# Tuning a minibinder against ADP-ribosylation factor-like protein 3

The binder covers a surface of ADP-ribosylation factor-like protein 3 where strands, loops and helices present aromatic and aliphatic side chains among charged ones.

Target sequence: MGEVQKGLFSVIQKLKGSTEQELRIVLLGLDNAGKTTLLKKLASEDVNTITPTQGFNIKSVASNGMKLNVWDIGGQRKIRPFWKKYLENTDLLIYVIDSADKKRFEETGQELSELIEEENLKGVPVLIFANKQDLVSAAPASEIAEGLNLHTYRDREWQIQACSALSGEGVQDGMNWICNNIVNKKK

Starting binder, 67 residues in two helices: SEEEEEEEERYQLILMLIEQMKEAHEMYLAAERAYKRGIDPKKNKRLMKMYIKRMRDINRRILRALQ

The two are predicted to dock like this:
């Protein structure tokens, strides 16, 4: 594009981002669900890495005119009792599931069920990434949604998104859901 | 028991560190917003770096306490 076209494109982009929204996102899931890889894929272009990768990761991601302040909290059993301490003022819960780790579906379903009952998450939207769909053994997202009884979630917006954090497939679709259902509704 | 008291002290330490992490993050965000608005940009860029370092230090302390 010529220099005039670049200038016009820049003005259009500024207008689209003139009302940038900041979202506080908590990223949870069992250990080895692929949360850190997913966060890196979400943040591949515009990221300020605030903390190191172990334990707790805090990243600011700019995407689609949004600023996502993501708290990636470790999923190991020793850490899970502390999950509830991060839930105040949460705009969105992202919950990540290893779709191929079927032996842990009951475990992760119990953790998600307990989270949804937390007062600080009342009415907070939930985006579930059914991750690791690149693996042949991965359960379909629809099967996981049934096992988690997601259709009983009546007091909040929710979505399950099949993805592979490794390849990036499906991750942008989850970002699109956030934009369409969270940002546009928050005004 | 002494073991139970040590576990409770470790738990309370981790809770305190989590609150300090939240506070440091809020201060980082405030500095970042000021920096983007052009308010005292050298100072606020330095504050952003300082709060990142503080959050990293807090994270290490949490990980040690979990061991």
């Amino acid at each position: 594009m010529g220099e005039v076209q670049k200038g016009l494109f820049s003005v259009i982009q500024k207008l689209k981002g003139s009302t940038e929204q900041e979202l506080r996102i908590v990223l949870l899931g069992l250990d080895n669900a692929g949360k850190t890889t997913l966060l890196k894929k979400l943040a591949s272009e515009d990221v300020n890495t605030i903390t190191p990768t172990q334990g707790f990761n805090i990243k600011s991601v700019a995407s689609n005119g949004m600023k996502l302040n993501v708290w990636d909290i470790g999923g190991q059993r020793k850490i899970r009792p502390f999950w509830k301490k991060y839930l105040e003022n949460t705009d969105l819960l992202i919950y990540v599931i290893d779709s191929a780790d079927k032996k842990r579906f009951e475990e992760t379903g119990q953790e998600l069920s307990e989270l949804i009952e937390e007062e600080n998450l009342k009415g907070v939207p939930v985006l579930i990434f059914a991750n690791k769909q690149d693996l042949v053994s991965a359960a379909p997202a629809s099967e996981i949604a049934e096992g988690l009884n997601l259709h009983t979630y009546r007091d909040r917006e929710w979505q399950i998104q099949a993805c592979s954090a490794l390849s990036g497939e499906g991750v942008q679709d989850g970002m699109n859901w956030i934009c369409n259902n969270i940002v546009n509704k928050k005004k | 028991s002494e073991e139970e008291e040590e576990e409770e002290e470790r738990y309370q330490l981790i809770l305190m560190l989590i609150e300090q992490m939240k506070e440091a993050h809020e201060m980082y965000l405030a500095a970042e917003r000021a920096y983007k608005r052009g308010i005292d940009p050298k100072k606020n860029k330095r504050l952003m770096k300082m709060y990142i370092k503080r959050m990293r230090d807090i994270n290490r302390r949490i990980l040690r306490a979990l061991q």

Nothing here is measured: every structure and outcome is computed. Each round mutates the reference, the best binder so far.

## Round 1: tyrosine in place of Ile14, arginine in place of Tyr28, aspartate in place of Leu29, lysine in place of Arg33

Ile14, Tyr28 and Arg33 meet target Phe82, Ile50 and Glu22 respectively, while Leu29 makes little contact. What follows from replacing them?

Prediction: The mutations are severely damaging, leaving no reliable binding pose. Disturbed hydrophobic packing may contribute.

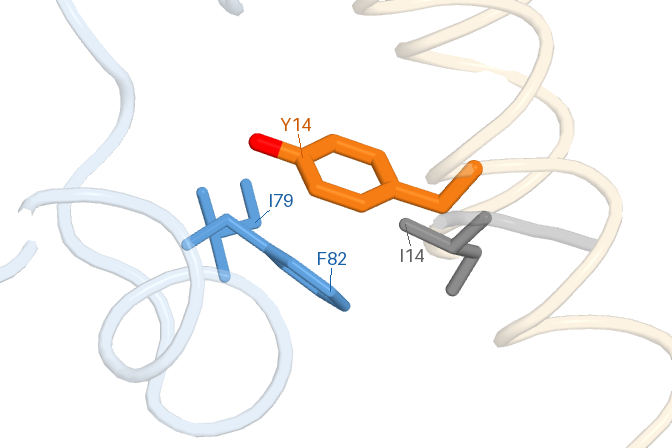
Tyrosine (new, orange) in place of Ile14 (old, gray), with target Ile79 and Phe82 (blue). The close-ups each come from a single predicted structure, whose polar contacts are dashed; the description keeps to bonds found in a majority of the models.

## Round 2: arginine in place of Lys22, asparagine in place of His25, alanine in place of Lys36, proline in place of Leu66

Lys22 hydrogen-bonds to target Lys85's backbone, His25 touches Ile58 and Trp71, Lys36 neighbours Lys67, and Leu66 meets Lys78 and Ile79. How does the complex respond?

Prediction: The variant greatly underperforms in silico, and its placement is uncertain. Proline may distort the second helix's end.

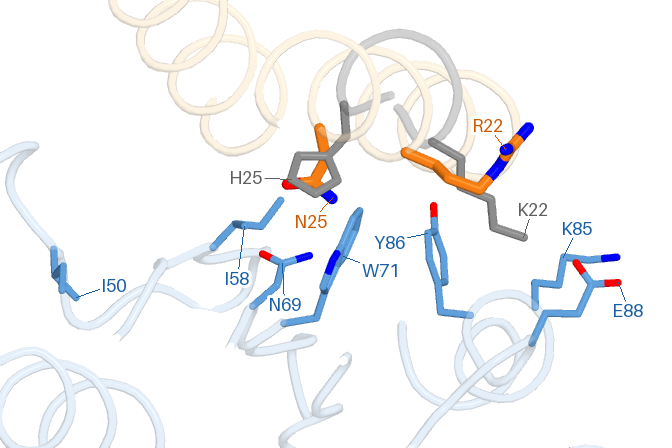
Asparagine in place of His25 and arginine in place of Lys22, near target Trp71 and Lys85.

## Round 3: phenylalanine in place of Tyr11, arginine in place of Ile14, asparagine in place of Leu29, aspartate in place of Leu66

Tyr11 and Ile14 share target Phe82, Leu29 grazes Asn69, and Leu66 touches Ile79. Do these replacements suit?

Prediction: They are expected to destabilize the complex severely. No dependable pose emerges, plausibly because charges replace hydrophobic contacts.

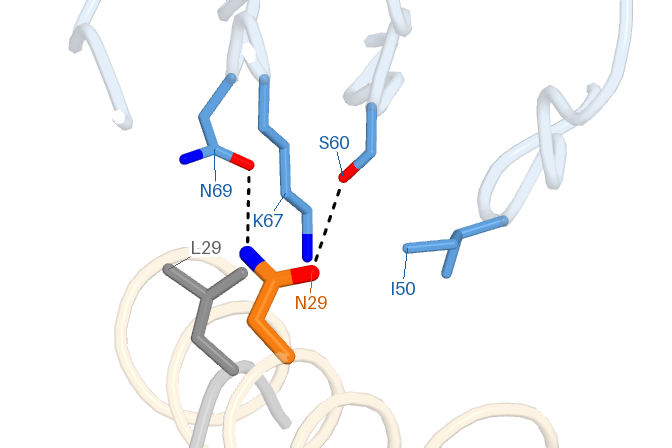
Asparagine in place of Leu29, near target Lys67 and Asn69.

## Round 4: isoleucine in place of Met21, asparagine in place of Lys22, isoleucine in place of Arg56, glutamine in place of Leu63

On the target, Met21 contacts Ile58 and Trp71, Lys22 reaches Lys85, Arg56 meets Pro52, and Leu63 touches Gln54. What changes?

Prediction: This variant outperforms in silico and becomes the reference. Ile21 lies against target Phe56 and Trp71, Asn22 hydrogen-bonds to Arg24, and Ile56 covers Pro52 and Thr53, while Gln63 has no lasting partner. Swapping positive lysine for a neutral amide near Arg24 may help.

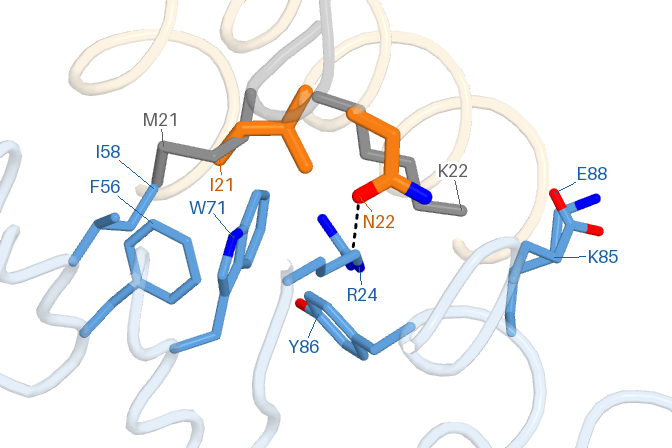
Asparagine in place of Lys22 and isoleucine in place of Met21, near target Arg24 and Trp71.

## Round 5: leucine in place of Ile21, tyrosine in place of Ile56, alanine in place of Leu66

Ile21 touches target Phe56 and Trp71, Ile56 covers Pro52, and Leu66 meets Lys78, Ile79 and Phe82. Do other shapes fit?

Prediction: The set is highly damaging, with no trustworthy pose. Alanine may be too short for leucine's contacts.

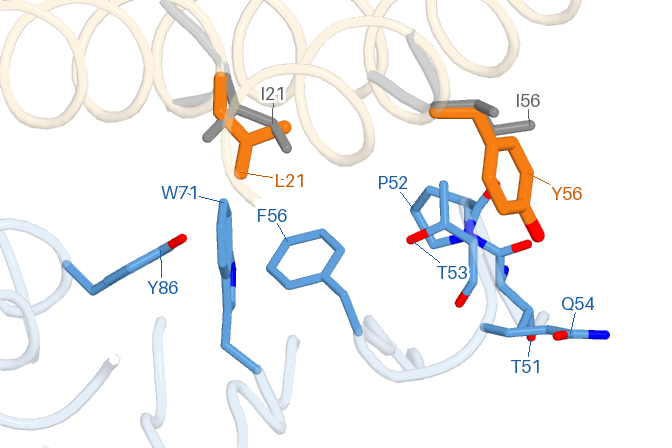
Tyrosine in place of Ile56 and leucine in place of Ile21, overlaid on the reference pose near target Pro52 and Trp71.

## Round 6: aspartate in place of Glu19, alanine in place of Gln20, glutamate in place of Lys49

Glu19 only brushes target Lys85, and the others lack steady partners. Do such positions matter?

Prediction: The mutations are advantageous and join the reference. Asp19 forms a salt bridge with target Lys85, perhaps outweighing repulsion from nearby Glu88. Binder Leu29 also settles against target Asn69.

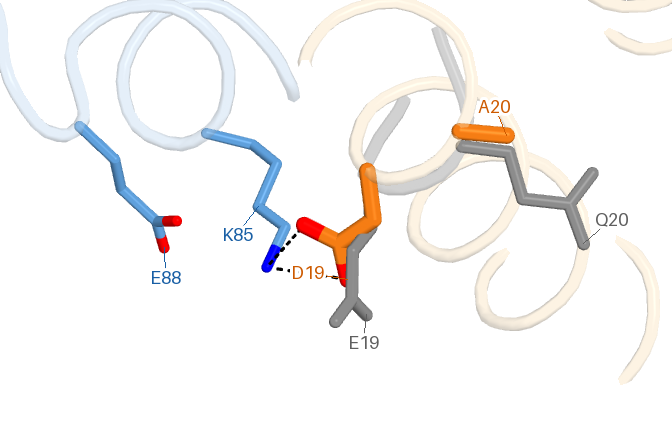
Aspartate in place of Glu19 and alanine in place of Gln20, with target Lys85 and Glu88.

## Round 7: glycine in place of Met55, glutamine in place of Ile62, glutamate in place of Leu66

Met55 rests on target Ile50, Ile62 grazes Tyr86, and Leu66 meets Ile79 and Phe82. How does a less hydrophobic helix fare?

Prediction: It underperforms badly and cannot be placed reliably. Lost packing and glycine's flexibility are plausible causes.

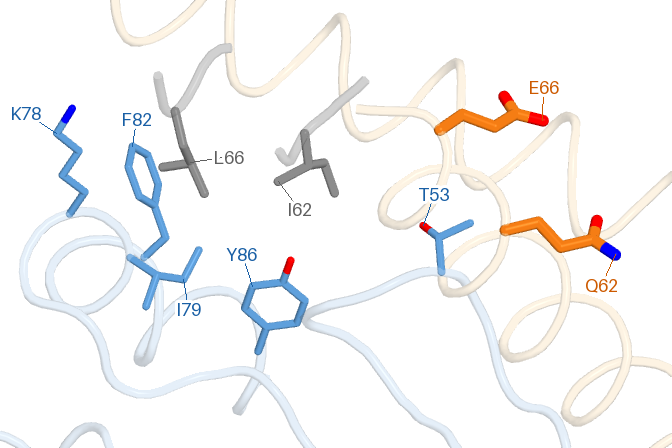
Glutamate in place of Leu66 and glutamine in place of Ile62, overlaid on the reference pose near target Phe82 and Tyr86.

## Round 8: tyrosine in place of Ile14, asparagine in place of Leu29, serine in place of Asn59, asparagine in place of Gln63

Ile14 touches target Phe82, Leu29 meets Asn69, Asn59 hydrogen-bonds to Thr53 beside Phe56, and Gln63 skims Gln54. What results?

Prediction: The modelled complex is strongly destabilized, its geometry unresolved. Serine may lack asparagine's reach.

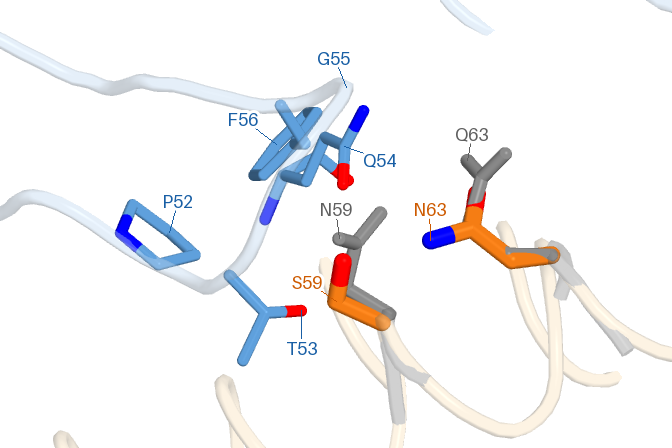
Serine in place of Asn59 and asparagine in place of Gln63, overlaid on the reference pose near target Thr53 and Gln54.

## Round 9: glutamate in place of Asp19, methionine in place of Ile21, lysine in place of Asn22, lysine in place of Glu49

Asp19, Ile21 and Asn22 engage target Lys85, Trp71 and Arg24 respectively; Glu49 has no partner. What does restoring the starting residues do?

Prediction: It is very damaging. Met21 keeps the aromatic contacts and Lys22 reaches target Lys85's backbone, so the lost salt bridge and Arg24 hydrogen bond are likelier causes.

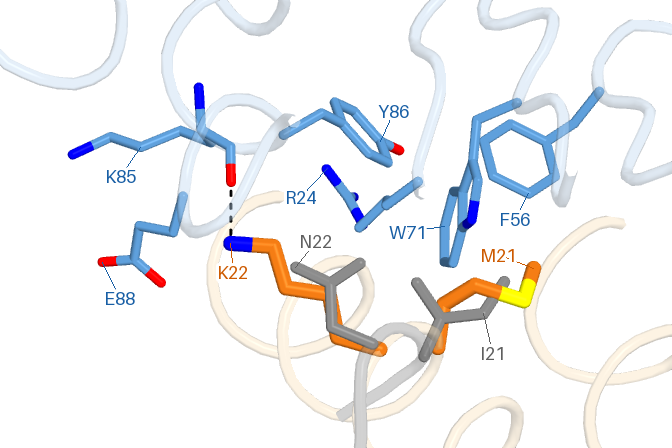
Lysine in place of Asn22 and methionine in place of Ile21, near target Arg24 and Trp71.

## Round 10: arginine in place of Met16, lysine in place of Glu23, arginine in place of Lys43

None consistently touches the target. Does added positive charge register?

Prediction: The mutations are tolerated, with no clear change, and the reference stays. The new side chains also lack partners, which probably explains it.

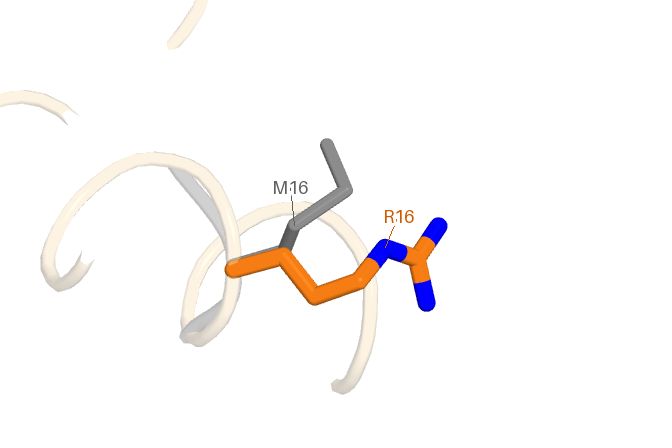
Arginine in place of Met16, with no target residue nearby.

## Round 11: isoleucine in place of Leu15, tyrosine in place of Glu32

Leu15 touches target Phe82 and Lys85, while Glu32 hydrogen-bonds to Asn48 and pairs with Lys67. How does this exchange compare?

Prediction: It underperforms in silico. Ile15 keeps both partners and Tyr32 leans on target Ile50 and Lys67, but salt bridges to Lys67 and Lys85 vanish, a likely cost.

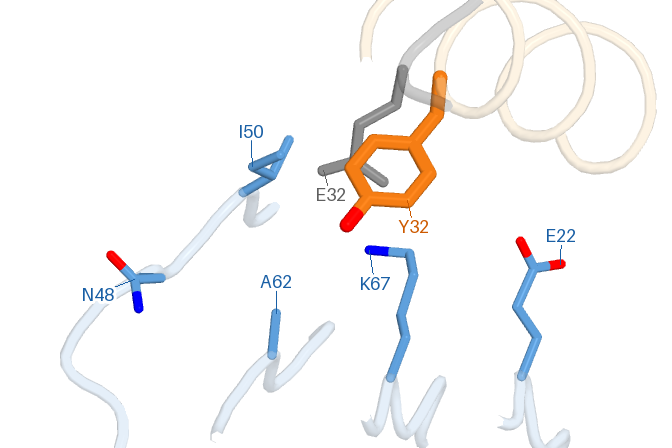
Tyrosine in place of Glu32, near target Asn48, Ile50 and Lys67.

## Round 12: phenylalanine in place of Ile21, methionine in place of Asn22, arginine in place of Lys43, leucine in place of Gln63

Ile21 meets target Phe56 and Trp71, Asn22 bonds to Arg24, Gln63 skims Gln54, and Lys43 has no partner. What does hydrophobic bulk bring?

Prediction: It is strongly damaging. Phe21 adds target Ile58, Met22 touches Trp71, and Leu63 meets Gln54, but this packing may not repay the lost Arg24 bond.

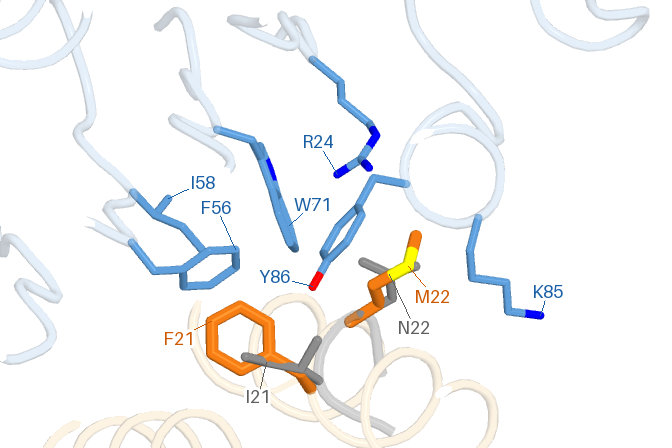
Phenylalanine in place of Ile21 and methionine in place of Asn22, near target Ile58 and Trp71.

## Round 13: glycine in place of Asp19, glutamine in place of Ile56, threonine in place of Asn59, glutamate in place of Gln63

Asp19 pairs with target Lys85, and the others line the target loop from Pro52 to Phe56. What is the effect?

Prediction: The variant underperforms by a wide margin, without a credible pose. Glycine and threonine may weaken the helices.

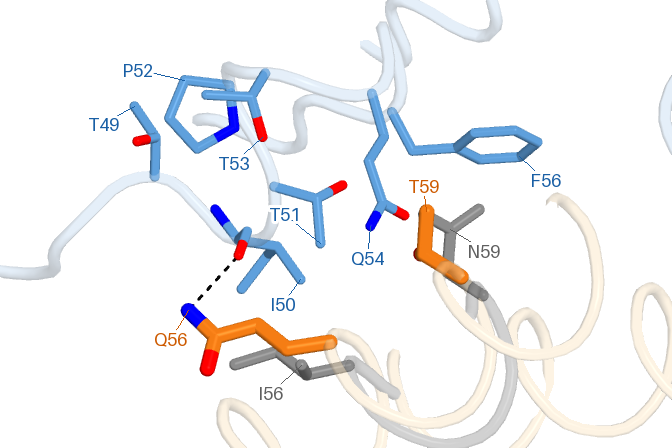
Threonine in place of Asn59 and glutamine in place of Ile56, near target Pro52 and Thr53.

## Round 14: valine in place of Leu15, arginine in place of His25, arginine in place of Leu29, aspartate in place of Asn59

These residues contact target Phe82, Trp71, Asn69 and Thr53 respectively. How do new charges fare?

Prediction: The set is expected to destabilize the complex greatly. Arg29 pairs with target Glu22, but Val15 nearly loses contact, Arg25 approaches positive Arg24, and Asp59 drops the Thr53 bond. Those costs probably dominate.

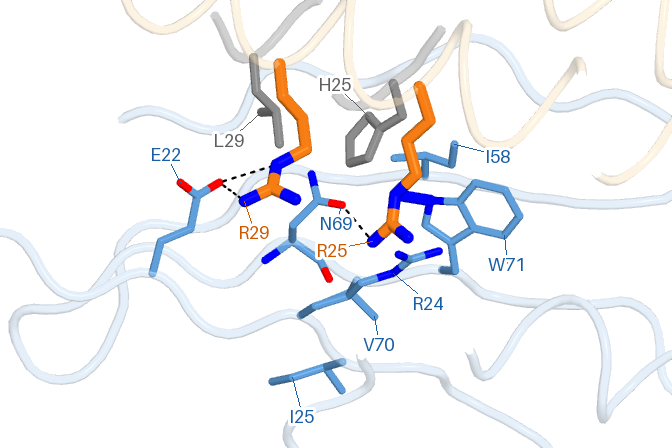
Arginine in place of both His25 and Leu29, near target Glu22 and Arg24.

## Round 15: proline in place of Glu26, arginine in place of Lys53

Both sit in helices without steady target contact. What happens?

Prediction: The pair is advantageous and is carried forward. Neither new residue engages the target, although binder Asp19 and Asn22 gain contacts with target Lys85. Proline usually strains helices, and the cause remains unclear.

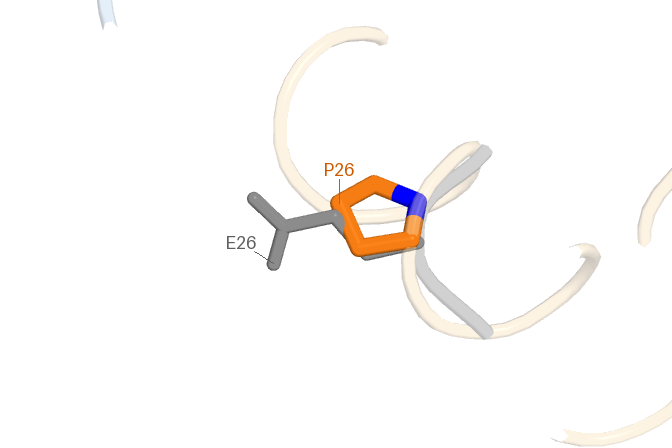
Proline in place of Glu26, with no target residue nearby.

## What this target wants

The best design combines rounds 4, 6 and 15, and far outperforms the start in silico.

Final sequence: SEEEEEEEERYQLILMLIDAINEAHPMYLAAERAYKRGIDPKKNKRLMEMYIRRMIDINRRIQRALQ

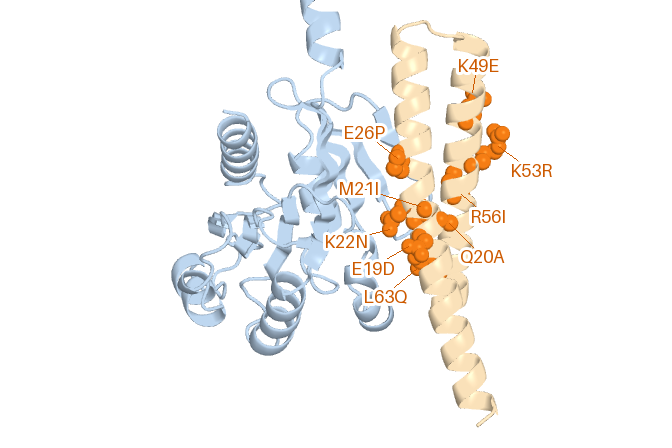
The final complex, with the target pale blue, the binder pale orange and mutated side chains as orange spheres.

The predictions favor a hydrophobic binder face: Tyr11, Ile14, Leu15 and Ile18 around target Phe82, Ile21 and the His25 ring on target Trp71, Tyr28 and Met55 on target Ile50, Ile56 on target Pro52, and Leu66 by target Ile79. They also favor neutral amides, Asn22 and Asn59, for target Arg24 and Thr53, and acids, Asp19 and Glu32, for target Lys85 and Lys67.

They disfavor trading these polar links for bulk, or shrinking or charging binder Leu66. Because mutations always come in groups, each position's role remains an inference.